Student: What chemical problem does this site on the DUF6650 family protein from Streptosporangiaceae pose?

Tutor: A binder must cover greasy helix surfaces and a proline-rich loop while accommodating the charges around them. Every structure and binding effect here is computed, not measured.

Student: The target is MGRIPYEITGISTSLFGIQWQKKDTDRKIAHEVIIFLEDRRLLFGDRHVDDEAHCVQSAIQIRAFITEQLKRHKMGRELCLALKAMRSACRHFVDVAGPQGENFGYRMGPIGANRFGLALGDLRAQMGFYIATIATQYKIEVDDDLSTILPPPPKDEDGDPSWLPGFGGQQGDS

The starting minibinder, our first baseline, is KRRIYDEPELINQIFSWLDRALDNNGPNLKRVLEILKDLLEIFKDNNPEAAKQLKKMIKRAEKLIKR

Is N24D likely to hurt the interaction?

Tutor: Yes, it likely does. Asn24, in the binder's first helix, only grazes target Pro161, and the candidate has no reliable pose. The new negative charge may sit poorly near target Asp160.

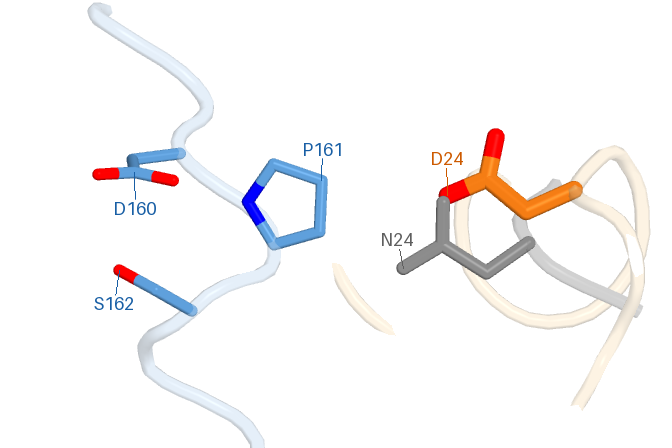
N24D near target Asp160, Pro161 and Ser162, with the old side chain gray, the new one orange and target residues blue. The close-ups each come from a single predicted structure, whose polar contacts are dashed; a bond that most other predictions lack is treated as absent in the text.

Student: Is I35Q neutral for binding?

Tutor: No, it's predicted to be detrimental. Ile35, in the binder's second helix, rests against target Gln126 and Phe129. With glutamine, no dependable pose emerges, perhaps because a polar amide suits that greasy spot poorly.

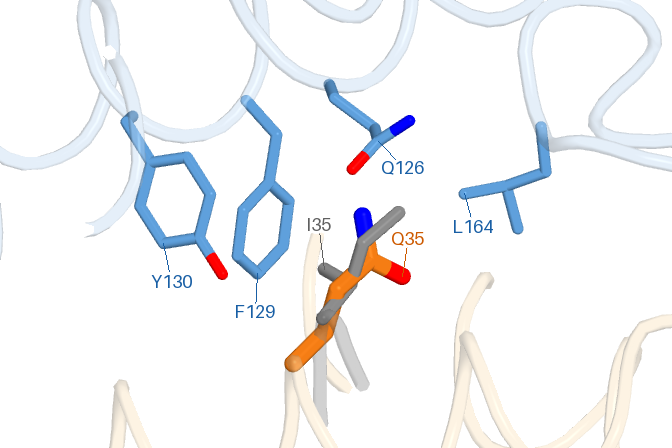
I35Q with target Gln126, Phe129 and Tyr130.

Student: Does I35V+D45E compromise binding?

Tutor: No, it's a large predicted improvement, and becomes the baseline. Val35 keeps isoleucine's partners and adds target Tyr130 and Phe167. In a binder loop, Glu45 retains aspartate's salt bridge to target Arg77 and also lies against it, despite target Glu78's like charge nearby. Either mutation could be responsible.

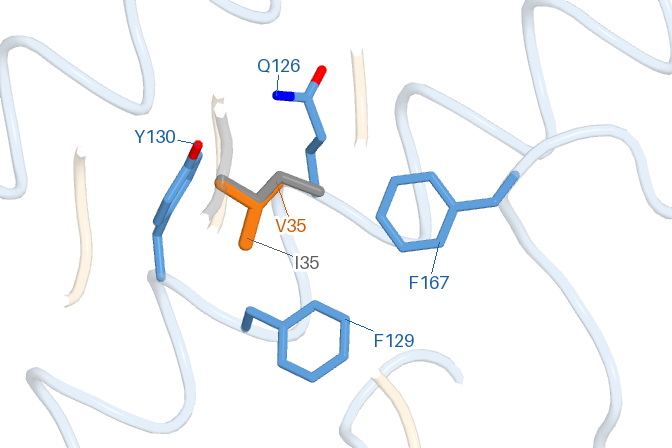
I35V with target Gln126, Phe129, Tyr130 and Phe167.

Student: What's the verdict on L10M+N28L?

Tutor: Unfavorable: much weaker predicted binding. Leu10, in the first helix, sits against target Ala132 and Thr136, which methionine only brushes. Binder loop residue 28 trades target Phe167 for Asp122, a charged partner ill suited to leucine.

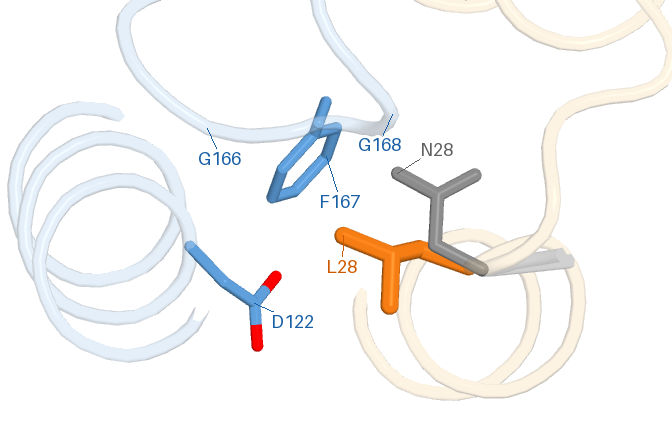
N28L with target Asp122 and Phe167.

Student: Would K1Q+N28L hold the target more firmly?

Tutor: No, far less firmly, the predictions say. Gln1 gains a backbone hydrogen bond to target Asp144, which lysine only skimmed, but Leu28 again leaves Phe167 for Asp122. The binder shifts, and its Glu45 loses the Arg77 salt bridge.

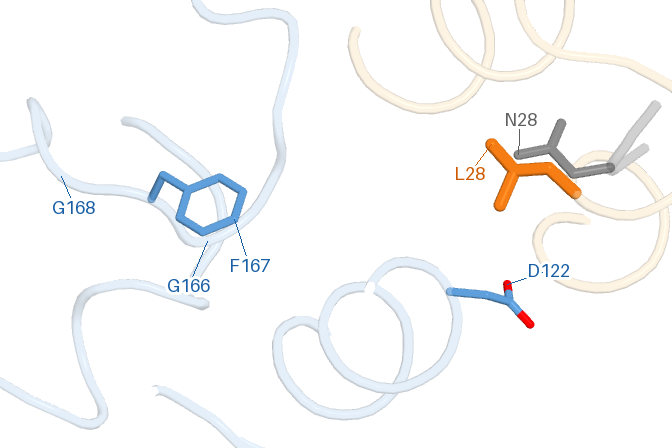
N28L beside target Asp122, Gly166 and Phe167.

Student: Is K1S+R31A likely to hurt?

Tutor: Yes, it likely does. Ser1 hydrogen-bonds to target Glu141, but shortening Arg31 in the second helix exchanges target His92 and Phe167 for Asp122 and Gln126, and the pose moves. Arginine's reach may matter, though this candidate doesn't isolate it.

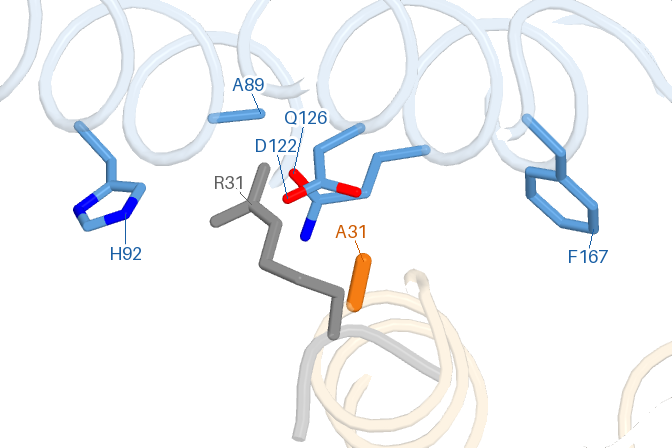
R31A with target His92, Asp122, Gln126 and Phe167.

Student: Is R20F a neutral change?

Tutor: No, it's computed to be detrimental. Arg20, in the first helix, skims target Gly159, Pro161 and Leu164. Phenylalanine only grazes Gly169 as the binder shifts, so the ring apparently finds nowhere to bury itself.

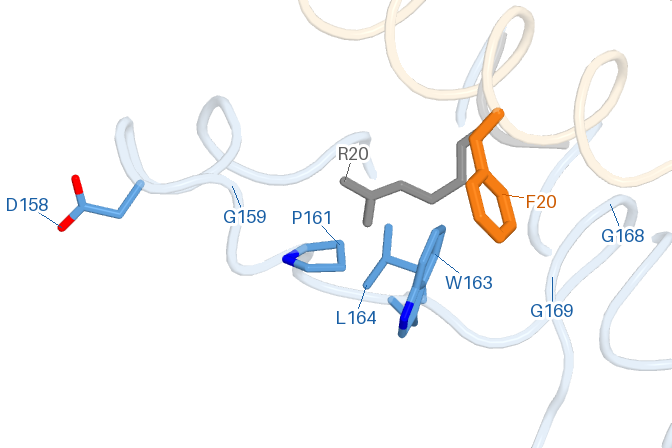
R20F with target Gly159, Pro161, Leu164 and Gly169.

Student: Does E34L+E41V compromise binding?

Tutor: Yes, severely in the prediction, leaving no reliable pose. Both sit in the second helix. Glu34 has only glancing contact with target Gln126 and Tyr130, whereas Glu41 forms a salt bridge with target Arg77. Valine cannot, making it the likelier cause.

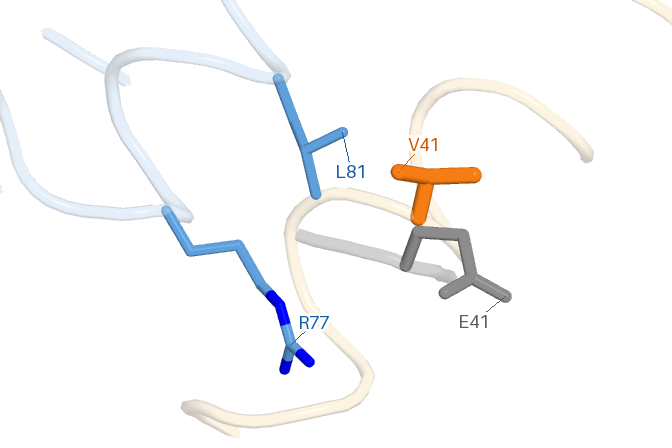
E41V with target Arg77 and Leu81.

Student: What's the verdict on L18F?

Tutor: Unfavorable: much weaker modelled binding. Leu18, in the first helix, nestles against target Phe129; phenylalanine instead just brushes Phe167. Binder Val35 also loses Phe129, and binder Trp17 loses target Pro151, suggesting that the ring disrupts a snug cluster.

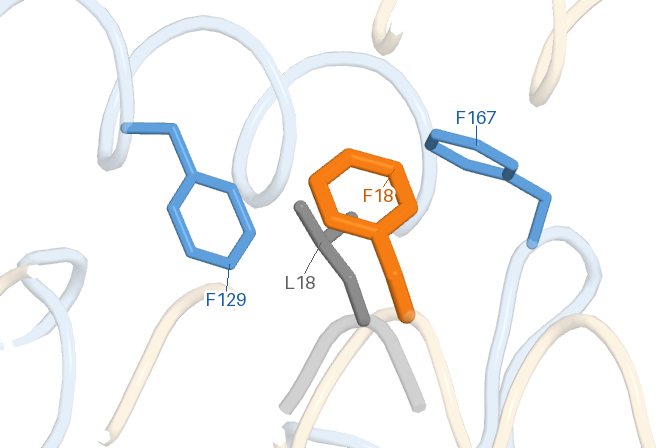
L18F with target Phe129 and Phe167.

Student: Would N28L+E34A grip more firmly?

Tutor: No, it's expected to grip far less firmly. Ala34, like glutamate, hardly engages target Tyr130, while Leu28 and binder Val32 both lose target Phe167. N28L recurs in three poor candidates, which implicates it, though it never appears alone.

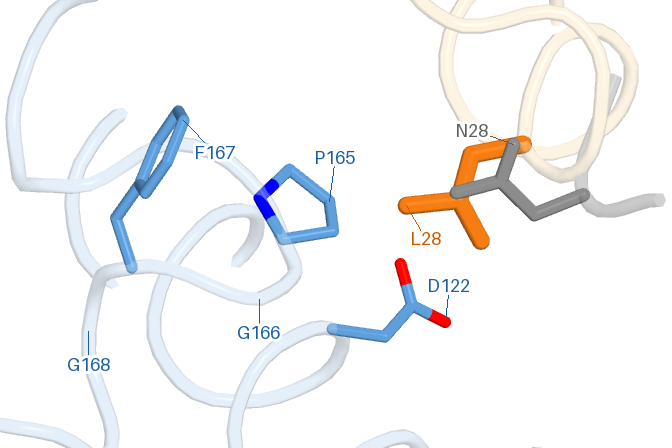
N28L near target Asp122, Phe167 and Gly168.

Student: Is I4L+Q13I likely to hurt?

Tutor: No, it should help, and becomes the baseline. Residue 4, in the binder's opening loop, moves from target Leu150 to Glu141. In the first helix, Ile13 keeps glutamine's contacts with target Pro152, Pro153 and Pro154 and adds Pro151. A nonpolar side chain plausibly suits those rings, but the mutations' contributions can't be separated.

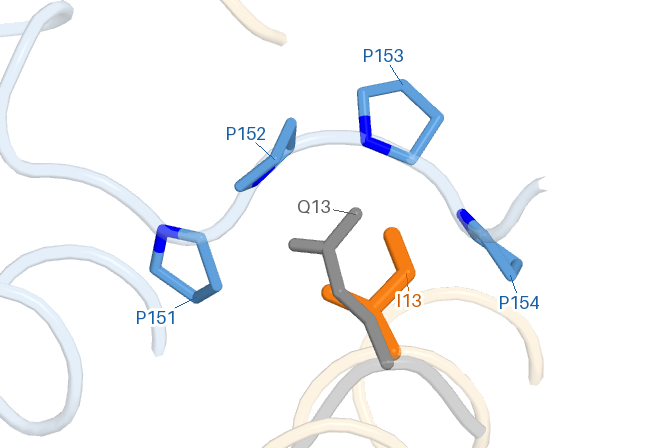
Q13I with target Pro151 through Pro154.

Student: Is R2N+N46Y neutral?

Tutor: No, it's predicted to be highly detrimental, with no trustworthy pose. In the baseline, binder Arg2 forms a salt bridge with target Glu38, and binder loop residue Asn46 hydrogen-bonds to target Glu78. Losing the charge or the amide could explain it.

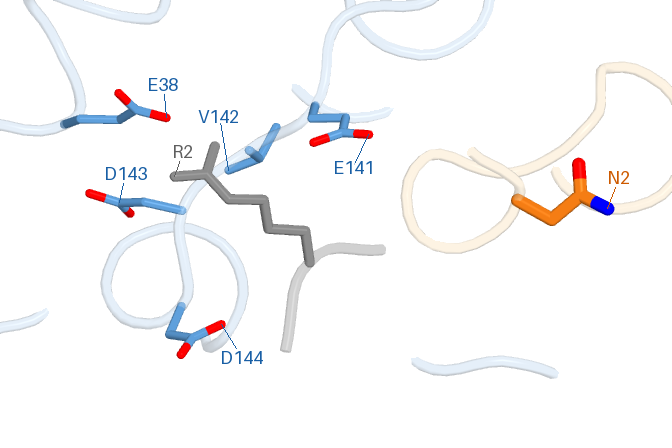
R2N, laid onto the earlier design's pose, with target Glu38, Glu141 and Asp143.

Student: Does L10M alone compromise binding?

Tutor: No, it's a predicted improvement, and joins the baseline. Met10 keeps target Ala132 and Thr136 and swaps Thr133 for Pro151, its flexible chain perhaps spanning helix and loop. This casts further suspicion on its earlier partner N28L, although the baseline has since changed.

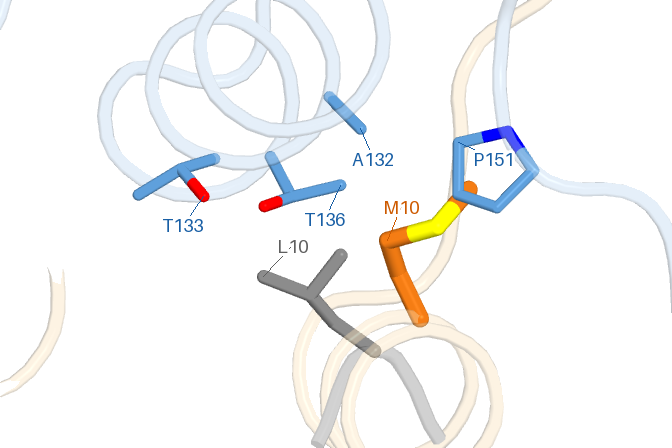
L10M with target Ala132, Thr133, Thr136 and Pro151.

Student: What's the verdict on L18Y+E45Q?

Tutor: Unfavorable: much weaker predicted binding, and no credible pose. Tyr18 puts another ring where leucine meets target Phe129, echoing L18F. Gln45 removes a negative charge lying against target Arg77 but also near Glu78, so its effect is unclear.

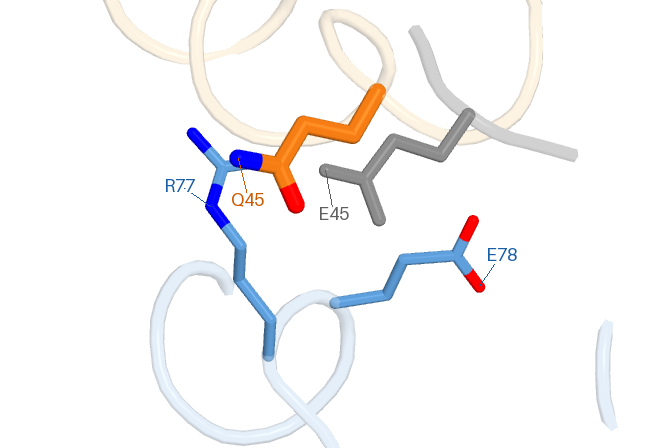
E45Q with target Arg77 and Glu78.

Student: Would R2L+G26L hold on more firmly?

Tutor: No, far less firmly in the model. Leu2 forfeits arginine's salt bridges to target Glu38 and Glu141. Binder loop residue Gly26 has no steady contact, and leucine there only grazes target Leu164 and Phe167. The pose shifts, separating binder Glu41 from target Arg77. Lost charge or lost glycine flexibility could be responsible.

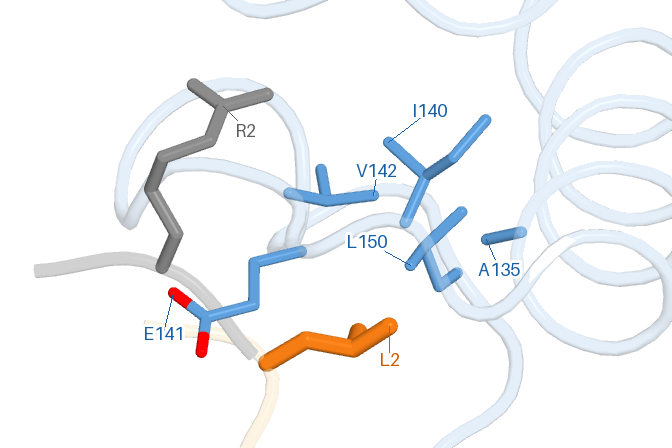
R2L, with the old binder laid onto the new pose, near target Ile140, Glu141 and Val142.

Student: Which design comes out best?

Tutor: The one carrying I4L+L10M+Q13I+I35V+D45E, predicted with a confident interface to bind far better than the start: KRRLYDEPEMINIIFSWLDRALDNNGPNLKRVLEVLKDLLEIFKENNPEAAKQLKKMIKRAEKLIKR

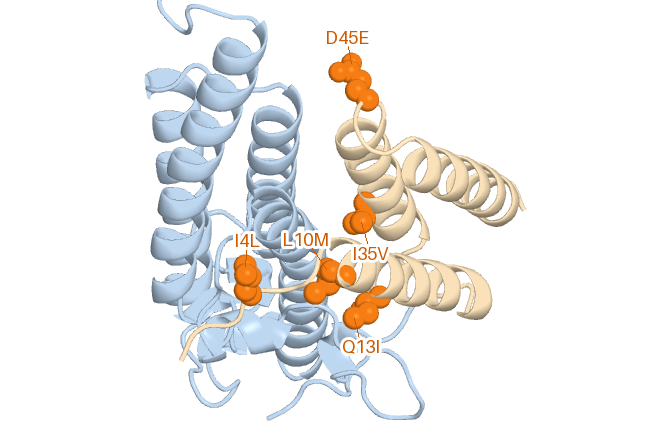
The final complex, target pale blue and binder pale orange, with side chains that differ from the start as orange spheres.

Student: So what does this target want?

Tutor: The predictions favor a closely fitted nonpolar core: binder Ile14, Leu18 and Val35 on target Phe129, with binder Met10, Ile13 and Trp17 along the target's prolines. Around it they favor polar partners: binder Arg2 for target Glu38 and Glu141, Asn28 for target Asp122, Arg31 for target His92 and Gln126, and Glu41 and Glu45 beside target Arg77. Much of that rests on paired mutations or contacts alone. They disfavor aromatic rings at binder positions 18 and 20, aspartate at 24, glutamine at 35 and, less certainly, leucine at 28 or removing the charge at 2 or 41.